Nanobody recognition of ribosome-binding factor A

The surface covered by the nanobody comprised an N-terminal helix, the adjacent β-sheet and a short loop of ribosome-binding factor A from a Gammaproteobacteria bacterium. All structures and binding effects described here were computed and would require experiments to confirm them.

Target sequence: MPREFTRNVRIAEAIRRITAPEIDSLARAAGLGMVTITDVNVASDLSIACIYVSVYGTSSAPTKLEPLRDALPQLRSKVAHELRLKKMPKLIFELDKSVSHGARISELLSSPKSRH

Starting nanobody: QVQLQESGGGLVQAGGSLRLSCAASGSTSNLKDMGWYRQAPGKEREFVAGISRGGSADYADSVKGRFTISRDNAKNTVYLQMNSLKPEDTAVYYCAVQSTVPPYRGSPAPMYRFYWGQGTQVTVSS

In silico complex, binder last:
Amino acid sequence: MPREFTRNVRIAEAIRRITAPEIDSLARAAGLGMVTITDVNVASDLSIACIYVSVYGTSSAPTKLEPLRDALPQLRSKVAHELRLKKMPKLIFELDKSVSHGARISELLSSPKSRH
Amino acid sequence: QVQLQESGGGLVQAGGSLRLSCAASGSTSNLKDMGWYRQAPGKEREFVAGISRGGSADYADSVKGRFTISRDNAKNTVYLQMNSLKPEDTAVYYCAVQSTVPPYRGSPAPMYRFYWGQGTQVTVSS
């Protein structure tokens, strides 16, 4: 139980760390504004990992994640190489709608989580 | 949604003791493992101790025999009793909890979500 907890935390944090610079670069190139990872949820059997993102700087237009999703094969490969997992989770992007309205996401995430 | 509130940090002389607490509130019915991580300046965040809902505990080698983790499931609170503190224990200590959430669409497996506290500073002077 605690060892599974440590492993799952390690995997979720590694996905965040490895993918965050790439997501930032892809978002700038695609004109999406500032994109931050708000959460990484991992399936108990490691079949899937869901990367929740929020977008700052797009006020009224619908946010389209296709530029990020198009990069998933490359992101998955980078994560798999560094972590050397027996089973590499399928990576999924989802928009985190719970934090994008009425709040500055970067203020909530950047202060204590610069190393996430 | 789970909110975590840490307390109990501070300044203490080497050889002293501190007790950290972390209370979880909000949607707490699906909490599984709870634990503590720490981050010293210029270092990566590291595991300190974890405890299952049933009370099974695990510790980093550097704290075994000095630190004790416990939890009160009725209060959704995890504790870290830190004895025989050393300057090397100086860090920001983070509470962490693992919760189960519903499976993602297209997968039958439960998902794990991790929640983190804001951290509490522990400083051990020589």
């Amino acid at each position: 139980m605690p060892r599974e907890f440590t492993r799952n935390v390690r995997i979720a944090e590694a996905i965040r760390r490895i993918t965050a610079p790439e997501i930032d670069s892809l978002a700038r190139a695609a004109g999406l504004g500032m994109v931050t990872i708000t959460d990484v949820n991992v399936a108990s059997d490691l079949s899937i990992a869901c990367i929740y993102v929020s977008v700052y700087g797009t006020s009224s237009a619908p946010t389209k994640l296709e530029p990020l999703r198009d990069a998933l094969p490359q992101l998955r490969s980078k994560v798999a190489h560094e972590l050397r997992l027996k089973k590499m989770p399928k990576l999924i992007f989802e928009l985190d709608k719970s934090v994008s309205h009425g709040a500055r996401i970067s203020e909530l995430l950047s202060s204590p989580k610069s190393r996430h | 949604q789970v909110q975590l509130q840490e307390s109990g940090g501070g300044l203490v002389q080497a050889g002293g003791s501190l007790r950290l607490s972390c209370a979880a509130s909000g949607s707490t019915s699906n909490l599984k493992d709870m634990g503590w991580y720490r981050q010293a300046p210029g270092k990566e965040r590291e595991f300190v101790a974890g405890i299952s809902r049933g009370g099974s505990a695990d510790y980093a080698d550097s704290v075994k025999g000095r630190f004790t983790i416990s939890r009160d499931n009725a209060k959704n609170t995890v504790y870290l009793q830190m004895n025989s503190l050393k300057p090397e224990d100086t860090a920001v200590y983070y509470c962490a909890v693992q919760s189960t959430v519903p499976p993602y669409r297209g997968s039958p497996a439960p998902m794990y979500r991790f929640y983190w506290g804001q951290g509490t500073q522990v400083t051990v002077s020589s």

Residues were numbered sequentially along each chain, without an antibody numbering scheme. Initially, CDR3 ran alongside the target strand bearing D39 to A43, while framework and CDR side chains met the helix around target F5 and V9. Each variant was built from, and compared with, the best design so far, termed the working design.

The predicted affinity conferred by D58Y with Y112F trailed that of the starting design. D58 in CDR2 had rested against target P2, while Y112 in CDR3 had contacted target S44 and shared a backbone hydrogen bond with V42. The variant could not be placed reliably, and neither mutation could be blamed alone.

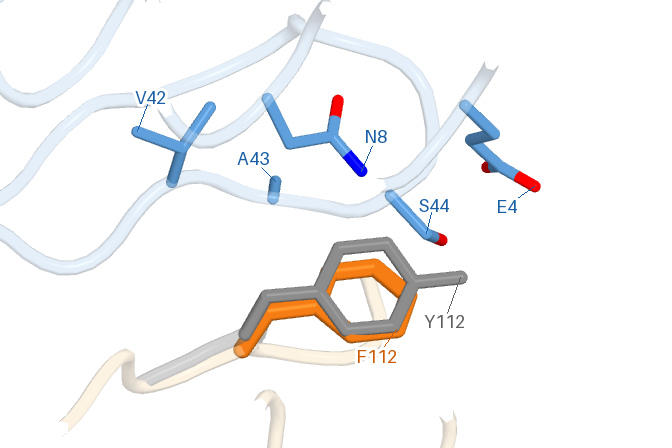
Y112F overlaid on the earlier pose, with the old side chain in gray, the new in orange, and target residues including V42 and S44 in blue. Each close-up shows one of several predicted models, with close polar atoms joined by dashes; a bond that most other predictions lack is treated as absent in the text.

The modeled complex suggested that R113T tightened binding. In CDR3, arginine had lain against target D39 and N41, forming a salt bridge with D39; threonine hydrogen-bonded to D39 instead. A short, β-branched polar residue may have suited this strand better than a long, flexible one. R113T was retained.

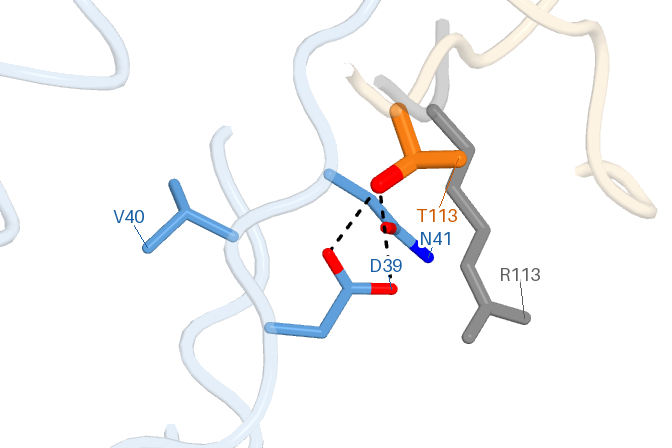
R113T beside target D39, V40 and N41.

With the working design as the baseline, V101S lowered predicted affinity. This CDR3 valine had leaned on target N41, which serine scarcely reached, suggesting that its nonpolar bulk was useful. The hydrogen bond from binder T113 also moved from target D39 to N41.

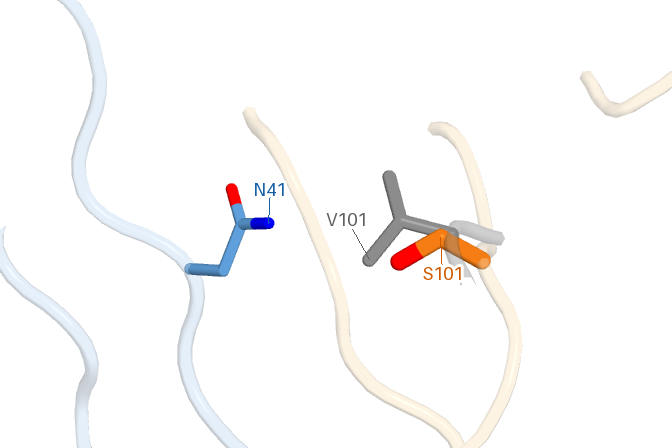
V101S beside target N41.

The computed affinity with Y112M fell far below that of the working design. Methionine preserved the backbone bond to target V42 and the contact with S44. Elsewhere, binder V101 lost contact with target N41, while binder T113 gained a hydrogen bond to it. These small changes did not explain so large a loss.

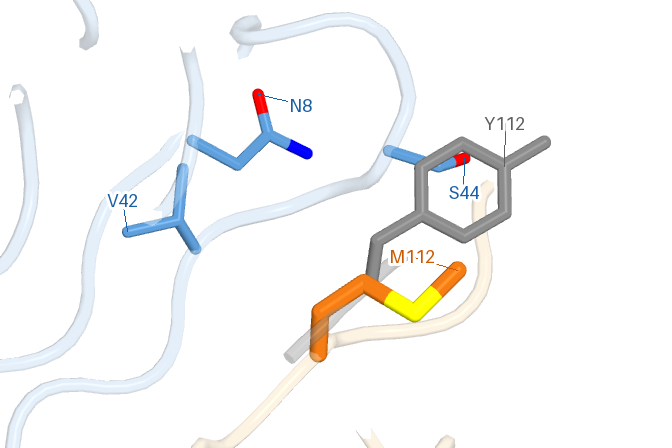
Y112M near target N8, V42 and S44.

Modeling indicated that M111F greatly loosened binding. The CDR3 methionine had stretched across target N41, V42 and A43, and no dependable complex emerged with phenylalanine. A rigid ring perhaps could not fit where the flexible chain had.

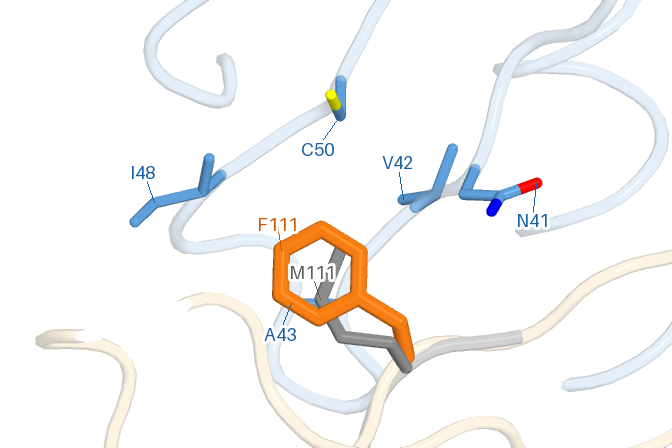
M111F among target N41, V42, A43, I48 and C50.

Relative to the working design, D33R sharply lowered predicted affinity. D33 in CDR1 had sat against target F5, whereas the arginine variant had no reliable placement. Greater length, reversed charge or both may have been responsible.

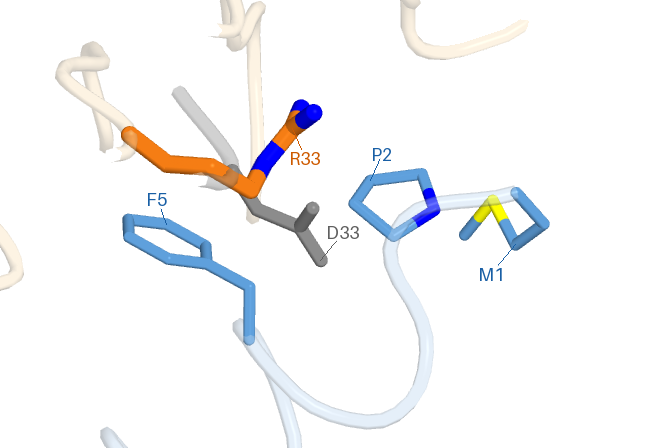
D33R near target M1, P2 and F5.

The predicted affinity conferred by S107Y exceeded that of the working design. Serine in CDR3 had only grazed target I48, but tyrosine lay against both S47 and I48, plausibly burying nonpolar surface that had been left exposed. S107Y was carried forward.

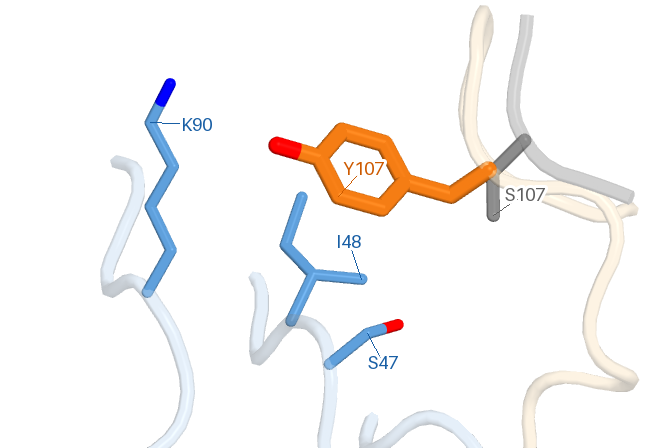
S107Y beside target S47, I48 and K90.

In the modeled complex, P110Y weakened binding substantially. The backbone hydrogen bond from this CDR3 position to target S44 survived, but packing against S44 disappeared, as did the contact of binder Y107 with target S47. Gains elsewhere, including a salt bridge from binder R45 to target E13, did not compensate. Proline may have held the loop in a favorable shape.

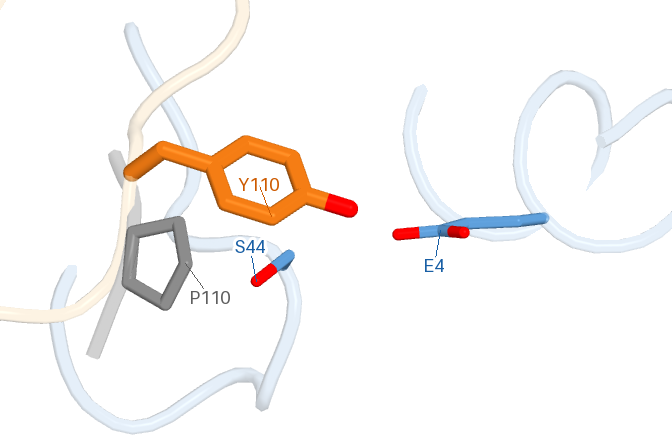
P110Y near target E4 and S44.

Against the working design, Q98P with Y115F greatly reduced expected affinity. Within CDR3, proline kept glutamine's contact with target F5, while phenylalanine lost tyrosine's marginal approach to target E107. Although some contacts formed elsewhere, binder V101, P110 and W116 lost their packing against target N41, S44 and V9, respectively. Proline may have distorted the base of the loop, but its effect was not isolated.

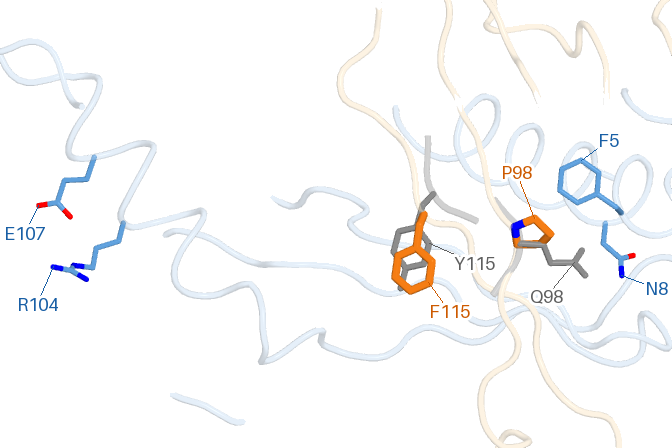
Q98P and Y115F with target F5, N8, R104 and E107.

The computed affinity with F114Y roughly equaled that of the working design. Either ring at this CDR3 position covered target F5, N8, V9 and A12, so the hydroxyl apparently added little. Phenylalanine was kept.

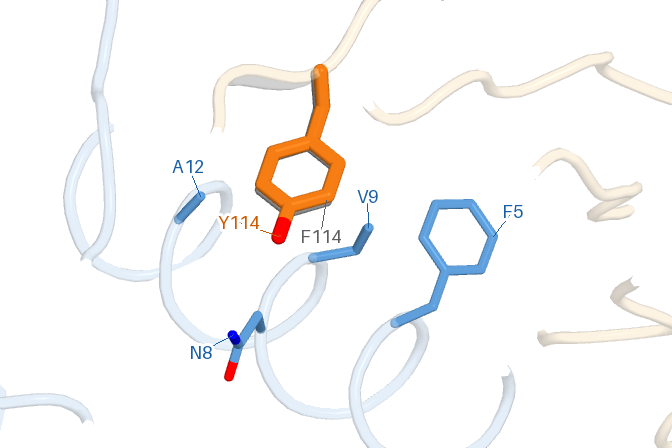
F114Y against target F5, N8, V9 and A12.

The model suggested that A57R with A96W tightened binding. Position 57 in CDR2 exchanged a glancing contact with target P2 for one with F5. At the base of CDR3, alanine had hardly reached target F5, whereas tryptophan settled against V9. The nanobody also shifted: its framework Y37 moved from target F5 and V9 to E13, its E44 gained a salt bridge with target R17, and its D58 left target P2. The added bulk may have reseated the binder on the helix, although neither mutation was tested alone. Both entered the working design.

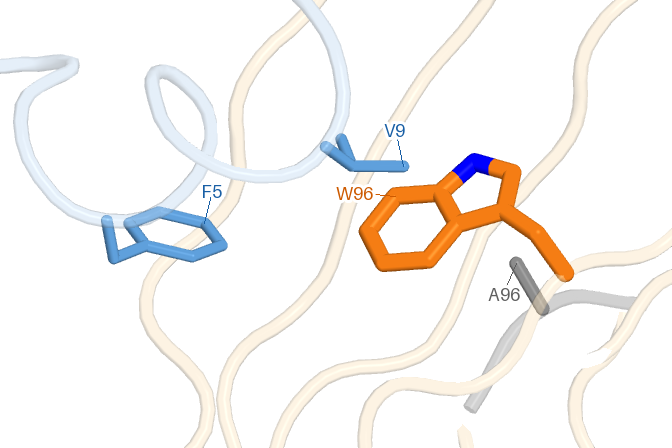
A96W beside target F5 and V9.

From this new baseline, D33S with Q98N lowered predicted affinity steeply. Binder D33 had contacted target F5, and binder Q98 had only brushed F5 and N8. The variant yielded no trustworthy complex, leaving the cause unresolved, though the result was consistent with a role for D33.

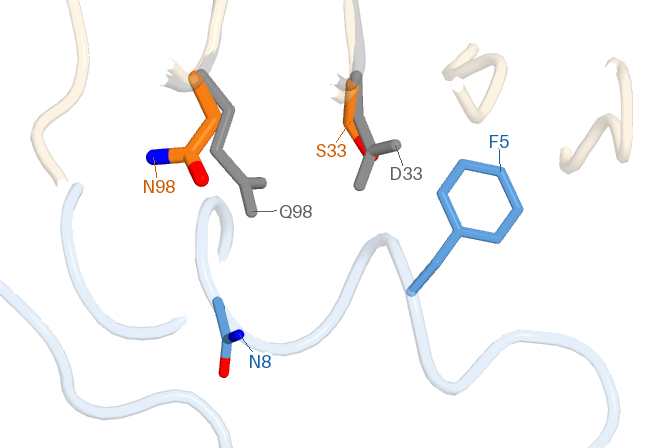
D33S and Q98N overlaid on the earlier pose near target F5 and N8.

The expected affinity conferred by G50S with V101L approximately matched that of the working design. Serine in CDR2 hydrogen-bonded to target T6, which glycine had merely skirted, and leucine, like valine by this stage, hardly reached target N41. Binder D58 lost a salt bridge with target R10, and binder F114 lost contact with target V42, possibly offsetting the new bond. Neither mutation was adopted.

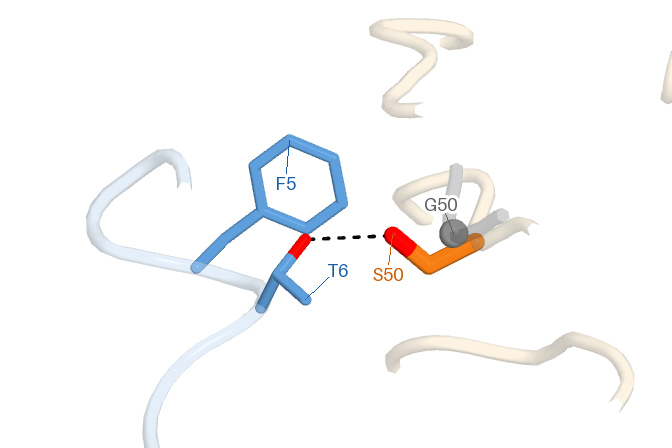
G50S beside target F5 and T6.

The modeled complex indicated that D58W loosened binding. In the shifted pose, binder D58 had formed salt bridges with target R3 and R10 and a hydrogen bond to T6. Tryptophan still lay against target F5 and T6 but lost those polar bonds, suggesting that this basic patch preferred a carboxylate to a ring.

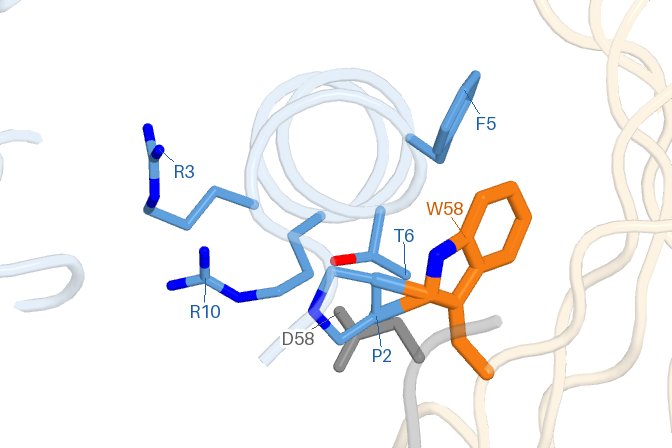
D58W among target R3, F5, T6 and R10.

Compared with the working design, Y107D greatly lowered computed affinity. Tyrosine had covered target S47 and I48, whereas aspartate only skimmed these residues and A43. Lost packing and a charge placed beside nonpolar I48 probably both contributed.

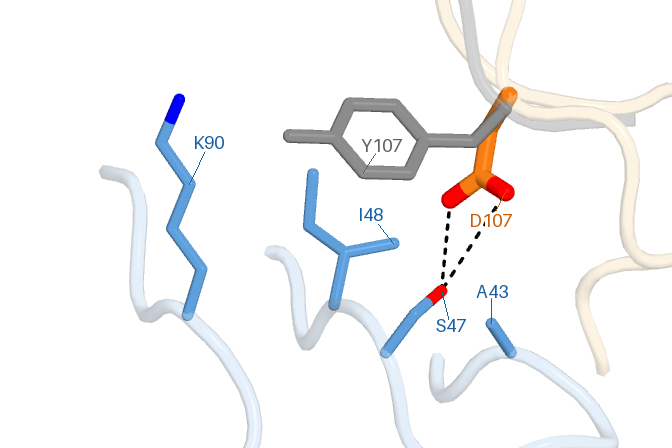
Y107D near target A43, S47, I48 and K90.

The best design overall carried A57R, A96W, S107Y and R113T. Its interface was modeled with confidence, and it was predicted to bind far better than the starting nanobody.

Final sequence: QVQLQESGGGLVQAGGSLRLSCAASGSTSNLKDMGWYRQAPGKEREFVAGISRGGSRDYADSVKGRFTISRDNAKNTVYLQMNSLKPEDTAVYYCWVQSTVPPYRGYPAPMYTFYWGQGTQVTVSS

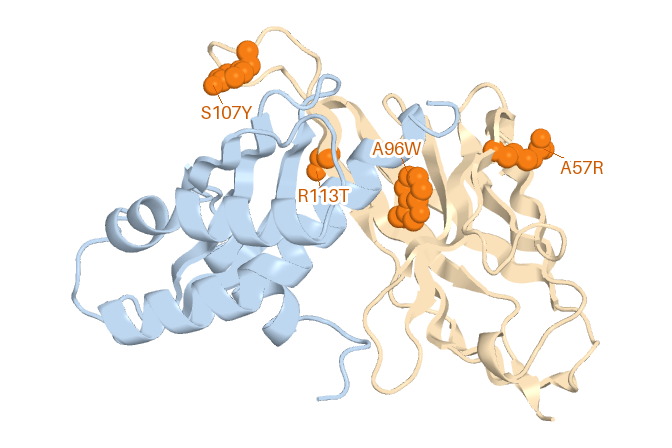
The final complex, with the target in pale blue, the nanobody in pale orange and the mutated side chains as orange spheres.

Taken together, the predictions favored a CDR3 whose backbone paired with target V42 and S44, with proline at binder position 110, flexible methionine at 111 and tyrosine at 112. They preferred a short polar threonine at 113, facing target D39 and N41, and an aromatic residue at 107 over target I48. Binder Y104 also covered the sheet and hydrogen-bonded to target E94, but was never varied.

Along the helix, the predictions favored phenylalanine or tyrosine at binder position 114, W96 together with R57, and aspartates at 33, against target F5, and 58, between target R3 and R10. They argued against aromatic replacements at binder positions 58, 110 and 111, serine at 101, a negative charge at 107, and the tested combinations that replaced Q98.